# Side-chain chemistry at a minibinder interface with patatin

A lone tryptophan stands among the phenylalanines, leucines and basic residues of one surface of patatin from Campylobacterales. This protein, of which the sequence below may be a single domain, is the target of a 92-residue minibinder with three helices. All structures and outcomes here are computed predictions, untested by experiment.

Target sequence: MINFALCLSGGAARGAFHLGALAFFDEQNIKFEAFSGSSIGSIIAASYASGVSPLEQLKIFKSKELRKCIKFNPYLNGLLKIDTTNPLIKELLPIHKIEDIPKPLYICVYDYKNKELIYYDKGDVVNLCIASSALIPLFKPLKFENRKLLDGGLLNNIPVEPLLNKNYKICALDLLPRKERTLQKNYNPINLVKKRIFKTWHQNIDYAIKHTDIYITTNKLRETKMFTFDGLDELFKLGYKEASNHINSFR

Starting binder: MSESERDRIVEDALEDYILSWAEVFLDRLEDSDGNSSHGSDANSIANHHAKIFESEFDDFVEFLDSGDHTNEKIVDAIFDLFDSLDDLIFEL

Folding the sequences together gives this model.
Amino acid sequence: MINFALCLSGGAARGAFHLGALAFFDEQNIKFEAFSGSSIGSIIAASYASGVSPLEQLKIFKSKELRKCIKFNPYLNGLLKIDTTNPLIKELLPIHKIEDIPKPLYICVYDYKNKELIYYDKGDVVNLCIASSALIPLFKPLKFENRKLLDGGLLNNIPVEPLLNKNYKICALDLLPRKERTLQKNYNPINLVKKRIFKTWHQNIDYAIKHTDIYITTNKLRETKMFTFDGLDELFKLGYKEASNHINSFR
Amino acid sequence: MSESERDRIVEDALEDYILSWAEVFLDRLEDSDGNSSHGSDANSIANHHAKIFESEFDDFVEFLDSGDHTNEKIVDAIFDLFDSLDDLIFEL
């Protein structure tokens, strides 16, 4: 028997692609024994592992009520804050502690104070999902246990590391397919500096792909906006189709 | 809230952004090549980020100053600002 684990990358609104892929996996009775995620990937993984179907999640993400949870409030919480008292948050994330979720879940965050990536396998689900999605100045860093937590995707957007060496076949869904930069040889000094800045980030992505048994993405994602409330049905259909193209890898 | 108070609050959030991102980008540089080029490269990166962010932020401030807006419209404008900055966050 092959035990699969699922890693869900960050990518904001492109997370509907994850939901489409999960709907295909449900139809084919493909099961995952462990999950990891960053940003929107952590939210979807936590929700799915808690028993909330991909279609139920999609309905919540499309709702005007969830959209209203995001408030302009520059006084206290960066440019935006999330109203966690809204009942839809509890519908999306019904299990309060990571350790109470029936399958192992790892939420990737970046500790800005201590300069380290952390893969949380315990703690409050809502708070750690918010921390994993905390992209400044959109949202302020979350203070937690003498740490300042930011979106883990800033350094590791495909967090496969906590799934390694556990006898899993690892499937990763990547919402940010990489543009091939070496093909556009460019002597502009600013582009050379940019290439150096993203070298480590690209190395972390290369590491994740190398250690992933089933890597699912499509360049069509590059044609979609990340910061939007629109187009979720189209992204869902794209994720469903792309997952279906990999059915033979699960046999 | 007056227009000057709104501008002050948003400017403070922008300042937090610039300071925090400079440190994150310094960490990326240090991990990739060791330590010898980081000071000069870090300043160049911070200046580049500041100029681009400042330009896009001016459009957002003009939107805020154009009148009273619903929360939903302000959130949409912030999302548009961040969509225009995604090269700095994810492709730079």

Each trial edits the best binder so far, called the parent, and is compared with it.

## The helices and the C-terminal tail

Trial 1 combines I9P and E23D in helix 1 with F53Q in helix 2, and predicted binding is reduced. Neither parent nor variant is placed reliably on the target, so contacts cannot explain this. A helical proline and the loss of an aromatic side chain may both weaken the fold.

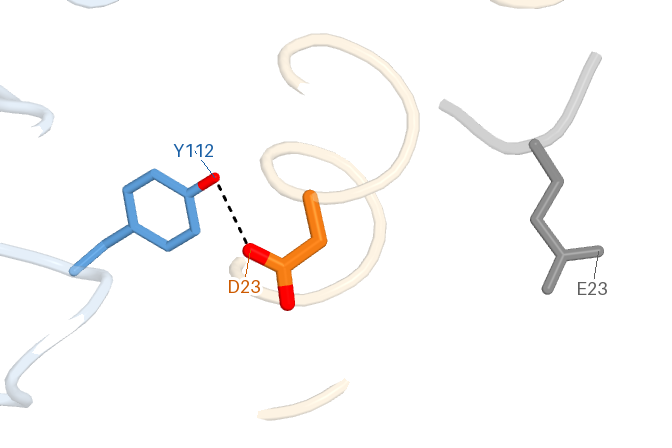
E23D near target Tyr112, with the old binder laid onto the new pose, the old side chain gray, the new one orange and the target residue blue. Throughout, dashed lines are the polar contacts of just the one model drawn; the description keeps to bonds found in a majority of the models.

Trial 2 makes A13Y in helix 1 and E91D in the tail; predicted binding is improved, and the variant becomes the parent. A defined pose emerges. Binder Tyr13 rests against target Gly78, Leu79 and Pro137, covering more surface than alanine could. Binder Asp91 lies against target Phe198 and Trp201 and hydrogen-bonds to His202. Either edit could account for the gain.

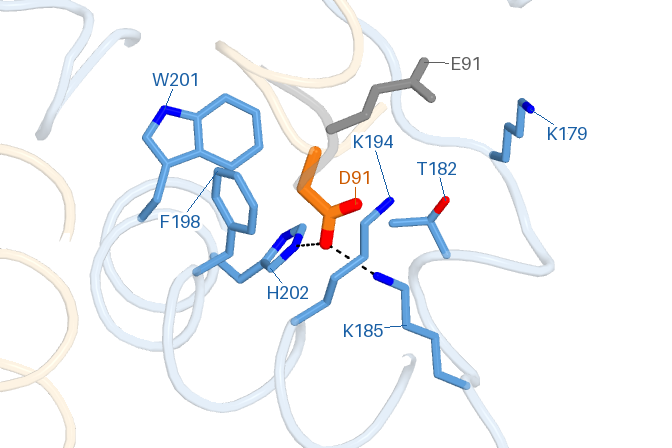
E91D with target residues including Phe198, Trp201 and His202.

In trial 3, Y17F in helix 1 and D83N in helix 3 are together expected to help, and both are kept. Either ring at binder position 17 contacts target Pro137. Binder Asn83 retains the aspartate's contacts with target Lys225, Met226 and Phe227 and adds a hydrogen bond to the Phe227 backbone. An amide can both donate and accept, which may suit this exposed main chain.

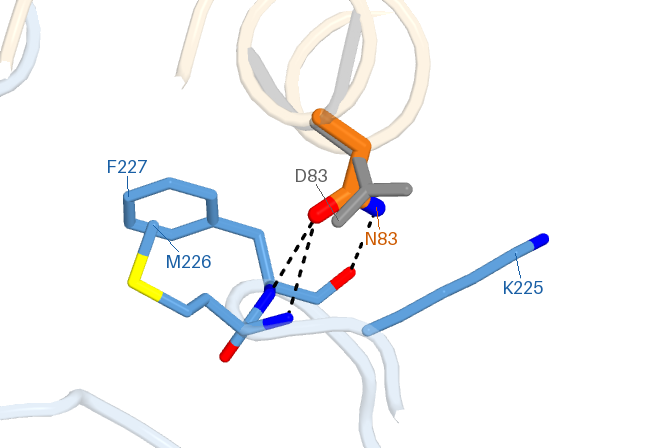
D83N beside target Lys225, Met226 and Phe227.

## The face of helix 3

Trial 4 introduces V75L, D80A and D87N, and predicted binding is greatly reduced. In the parent, Val75 fits against target Ile70 and Phe229, Asp80 grazes target Lys225, and the Asp87 backbone hydrogen-bonds to target Lys194. The variant has no dependable pose. Crowding by leucine and the removal of two acids near lysines are both plausible causes.

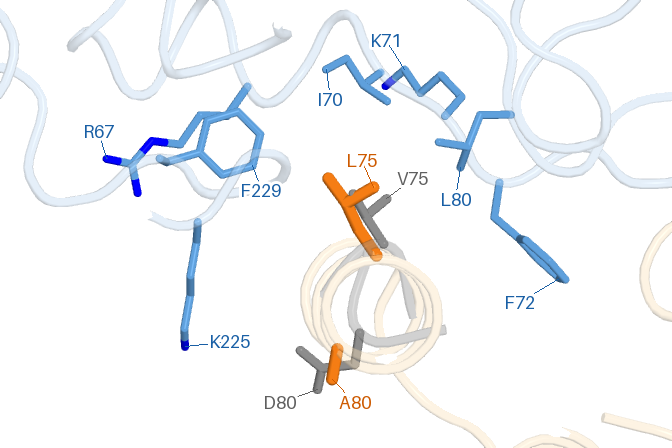
V75L and D80A with target residues including Ile70, Lys225 and Phe229.

The pair D76K and N83D, in trial 5, is predicted to be very harmful. The parent's Asp76 forms a salt bridge with target Arg67, and its Asn83 bonds to the target backbone, whereas the variant cannot be placed with confidence. Aspartate at position 83 supports a pose in trial 2, so a lysine facing arginine is the likelier problem.

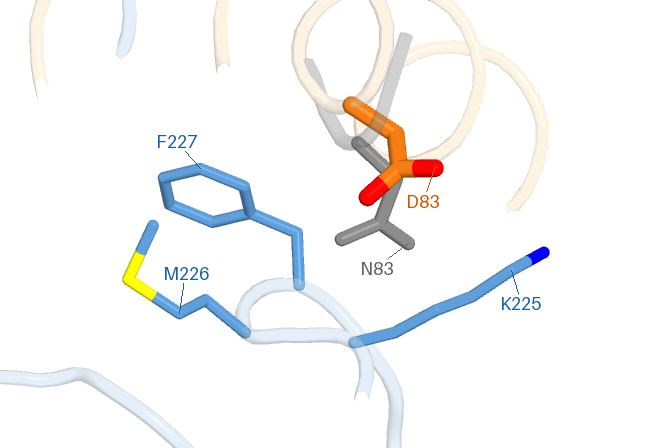
N83D beside target Lys225, Met226 and Phe227.

## Contacts across the bundle

Trial 6 makes E23R in helix 1 and I78V in helix 3. Predicted binding is essentially unchanged, and the parent stays. Binder Glu23 packs and hydrogen-bonds with target Tyr112, while arginine finds no lasting partner. Binder Val78 reaches target Phe72, Leu79 and Leu80 just as isoleucine does, and binder Phe60 gains contact with target Phe72. The Glu23 contacts therefore seem dispensable, or their loss is offset.

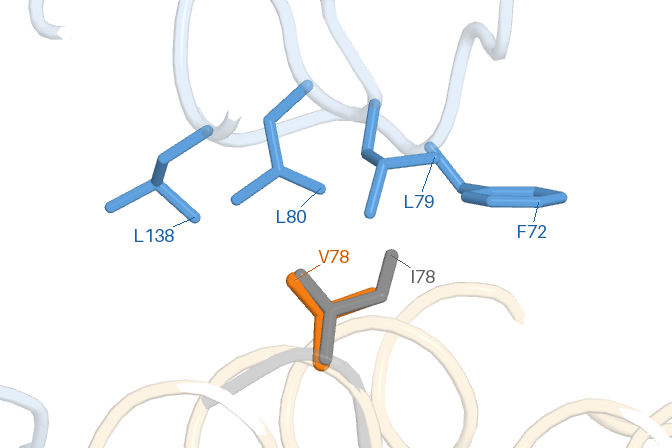
I78V among target Phe72, Leu79, Leu80 and Leu138.

With D27N in helix 1 and I45E in helix 2, trial 7 is far inferior by the score. The parent's Asp27 forms a salt bridge with target Lys115, and its Ile45 covers target Val193 and Ile197. No reliable pose remains, perhaps because one edit neutralizes a paired charge while the other puts a charge against hydrocarbon.

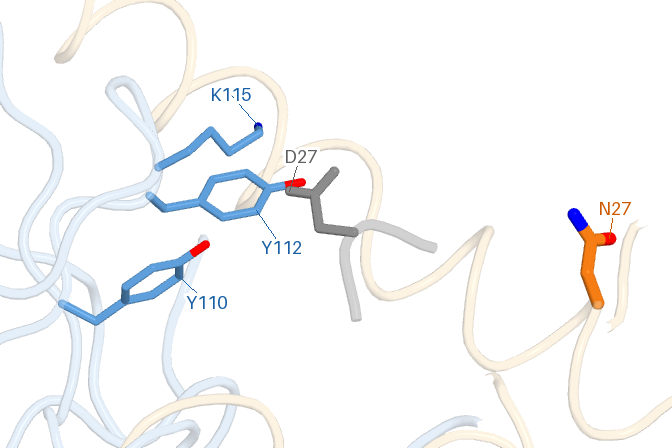
D27N near target Tyr110, Tyr112 and Lys115, with the variant laid onto the parent's pose.

Trial 8 brings together I45L in helix 2, F82M in helix 3 and L92D at the C terminus. The set is predicted to be helpful and is carried forward. Binder Leu45 stays on target Ile197 and exchanges Val193 for Lys194. The flexible binder Met82 keeps target Pro137, Leu138 and Phe227, reaching Leu135 in place of Leu79. Binder Asp92 gives up leucine's contacts with target Trp201 and Lys179, remains on Leu176 and forms a salt bridge with Arg14.

Elsewhere, binder Asp16 pairs with target Lys140. Better charge matching is a reasonable explanation, although no single edit can take the credit.

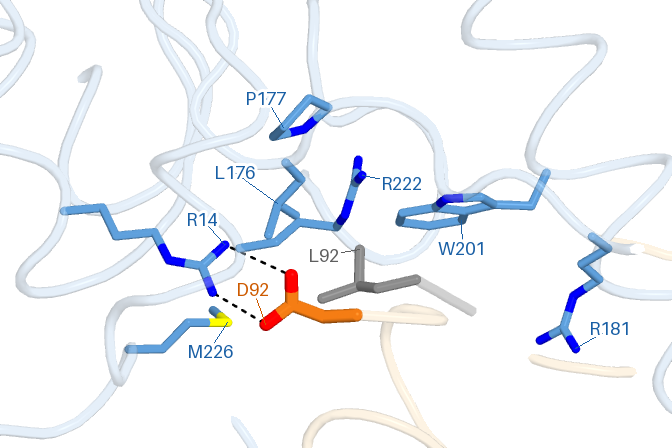
L92D with target residues including Arg14, Leu176 and Trp201.

## The ends of helices 1 and 3

In trial 9, E30S and N83Y are expected to hurt substantially. Binder Glu30 has no steady partner in the parent, whereas Asn83 lies against target Lys225 and Phe227 and bonds to the latter's backbone. The variant loses its defined pose, possibly because a bulky tyrosine cannot reproduce the short amide's geometry.

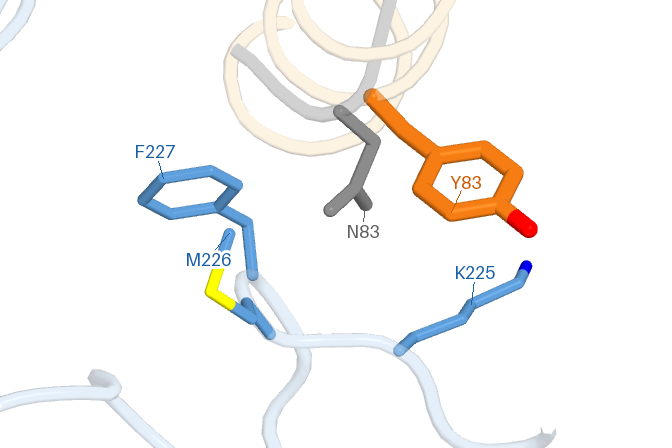
N83Y beside target Lys225, Met226 and Phe227.

Trial 10 pairs R28E with F90A, and predicted binding is sharply reduced. Binder Arg28 hydrogen-bonds to the backbone of target Leu154 and leans on Ile197; glutamate only skims target Thr200. Binder Phe90 nestles among target Leu135, Leu176, Trp201 and Met226, none of which alanine holds. Both the missing donor and the vacated hydrophobic pocket may contribute.

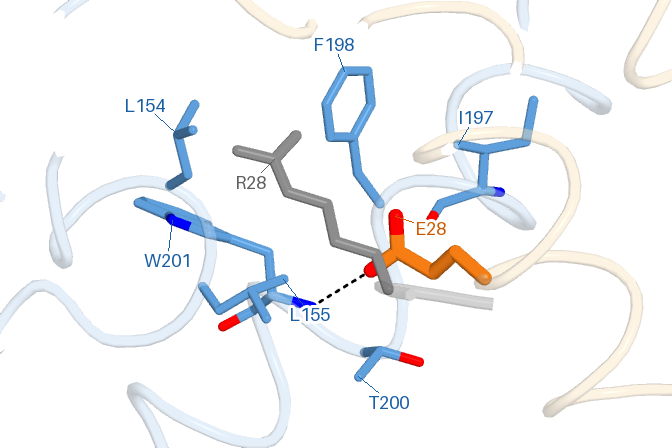
R28E with target residues including Leu154, Ile197 and Thr200.

I78L, F90D and D91E make trial 11 inferior by the score. Binder Leu78 trades target Phe72 for Leu138, and binder Glu91 preserves the hydrogen bond to target His202. Binder Asp90 abandons the phenylalanine's pocket and merely brushes target Lys179 and Phe198. Salt bridges from binder Asp87 and Asp92 also disappear, suggesting that this whole end of the binder is less well seated.

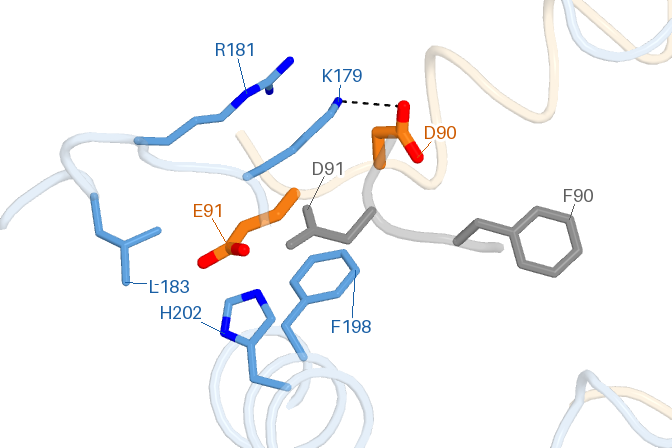
F90D and D91E near target Lys179, Phe198 and His202, with the old binder laid onto the new pose.

## Charged margins and nonpolar patches

Trial 12 makes D41I in helix 2 along with N83V and D92Q, a combination predicted to be harmful. Binder Ile41 loses the aspartate's salt bridge to target Arg196, and binder Val83 keeps none of the asparagine's contacts. Binder Gln92 replaces the salt bridge to target Arg14 with a hydrogen bond and adds contacts with target Pro177 and Met226. These additions apparently do not repay the polar interactions lost.

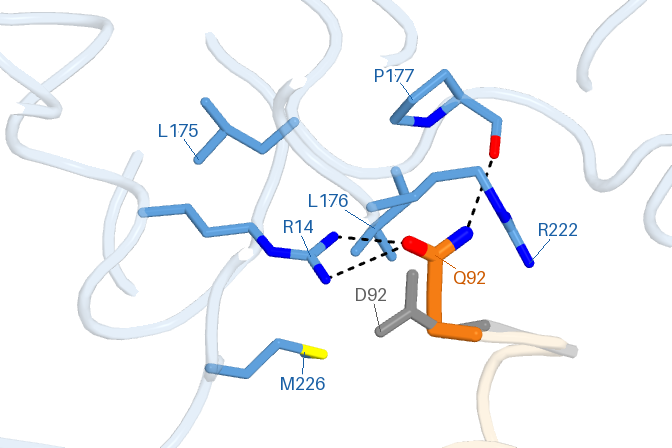
D92Q with target residues including Arg14, Pro177 and Met226.

For R28Q, F79L and M82Y in trial 13, predicted binding is much reduced. The parent's Phe79 spans target Phe227, Thr228 and Phe229, its Met82 fills the neighboring nonpolar patch, and its Arg28 bonds to target Leu154. The variant's placement is uncertain. Shorter side chains at 28 and 79, or a rigid ring with a hydroxyl at 82, could be responsible.

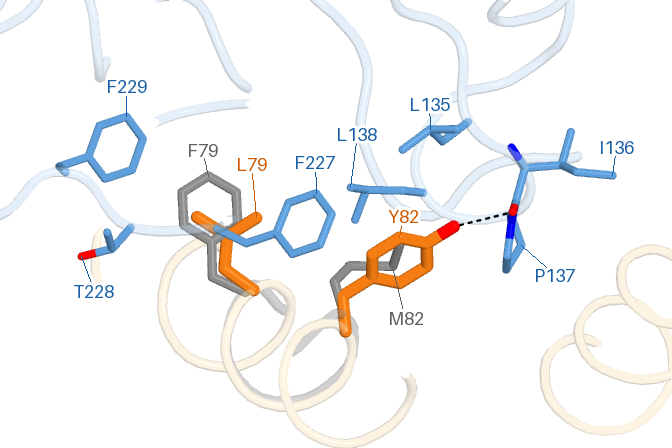
M82Y and F79L with target residues including Pro137, Leu138, Phe227 and Phe229.

Trial 14 carries E5I in helix 1, F53H and D92E, which together are expected to hurt. Binder Ile5 gains packing against target Pro74, but binder His53 loses the phenylalanine's contact with target Pro137. Binder Glu92 keeps its charge yet no longer forms the salt bridge to target Arg14, so side-chain length may matter here. Binder Tyr13 also loses its hydrogen bonds to the target backbone.

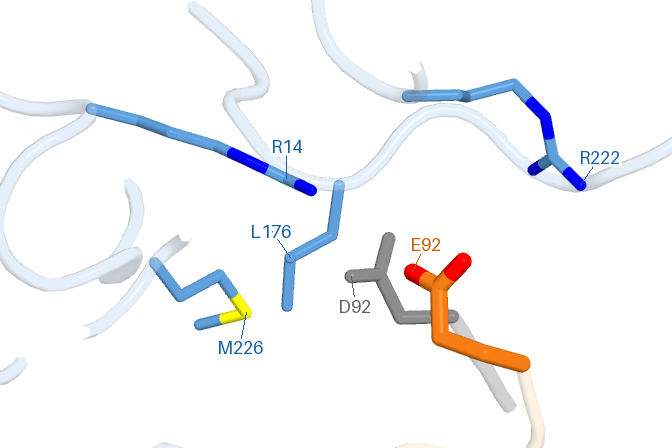
D92E among target Arg14, Leu176, Arg222 and Met226.

R28N with F90D, in trial 15, is far inferior by the score. Binder Asn28 loses arginine's bond to target Leu154 and makes only glancing contact with Leu155 and Thr200. Binder Asp90 exchanges the hydrophobic pocket for a backbone hydrogen bond to target Lys179. The penalty exceeds that of trial 11, which also contains F90D, suggesting that Arg28 matters in its own right, though the other edits differ.

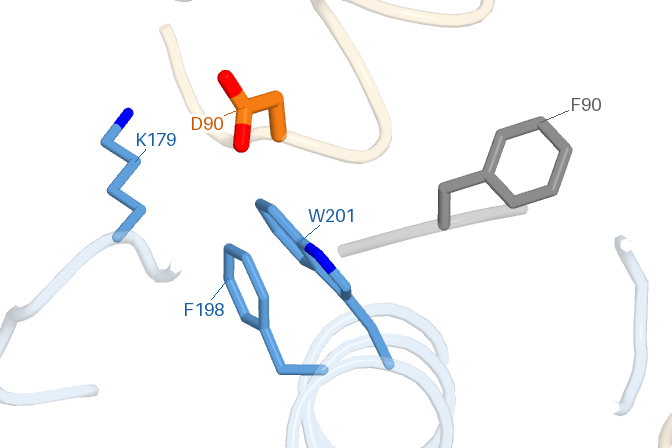
F90D near target Lys179, Phe198 and Trp201, with the old binder laid onto the new pose.

## Around the target's aromatic residues

Trial 16 combines V24I in helix 1 with N71Q and E72D early in helix 3. It is superior by the score and becomes the parent. Binder position 24 shifts from target Leu154 to Tyr112. Binder Gln71 keeps a hydrogen bond to the backbone of target Phe72 and now packs against that residue, losing Ile70 and Lys71. Binder Asp72 gives up glutamate's salt bridge to target Arg67. These local changes do not clearly explain the gain; new packing of binder Met1 and Arg6 on the target's Phe72 to Tyr75 segment may contribute.

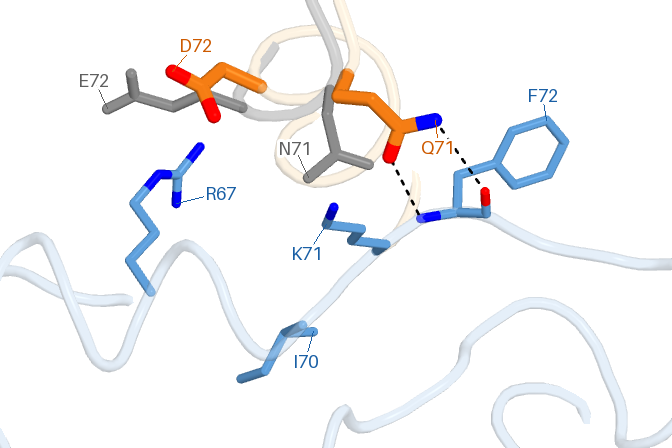
N71Q and E72D beside target Arg67, Ile70, Lys71 and Phe72.

Trial 17 makes H38F in a loop, together with F79A and F90D, and predicted binding is reduced. Binder Phe38 gains a contact with target Arg196 that histidine lacks. However, binder Ala79 retains only target Phe227, and binder Asp90 makes just marginal contacts around the pocket. Losing two well-packed rings probably outweighs adding one.

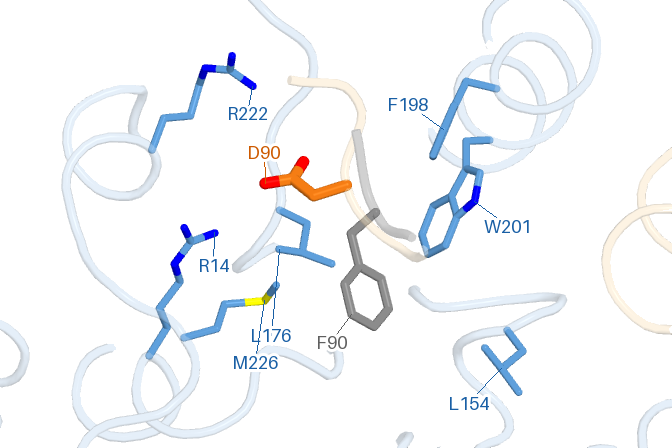
F90D with target residues including Leu176, Trp201 and Met226.

## The whole interface

The best design is that of trial 16, which is far superior to the start by the score and has a confidently modelled interface. It carries A13Y, Y17F, V24I, I45L, N71Q, E72D, F82M, D83N, E91D and L92D.

Final binder: MSESERDRIVEDYLEDFILSWAEIFLDRLEDSDGNSSHGSDANSLANHHAKIFESEFDDFVEFLDSGDHTQDKIVDAIFDLMNSLDDLIFDD

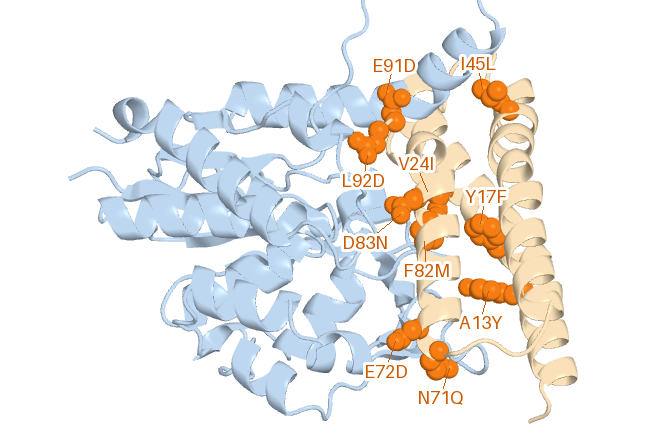
The final complex, with the target pale blue, the binder pale orange and side chains that differ from the start as orange spheres.

Because every trial combines edits, preferences at single positions remain inferences. The predictions favor a hydrophobic face on binder helix 3: Phe90 in the pocket beside target Trp201, Phe79 and Met82 around target Phe227, valine at 75, and isoleucine or valine at 78. They also favor aromatic binder residues at 13 and 17 over target Pro137, and an aliphatic residue at 45 against target Ile197.

Around this core, they favor binder Arg28 and Asn83 for hydrogen bonds to the target backbone, and aspartates at 27, 41, 76, 87, 91 and 92 facing the target's lysines and arginines. They disfavor small or acidic replacements for Phe90, shorter side chains at 28 and 79, a charge at 45, and edit sets that neutralize or reverse those aspartates.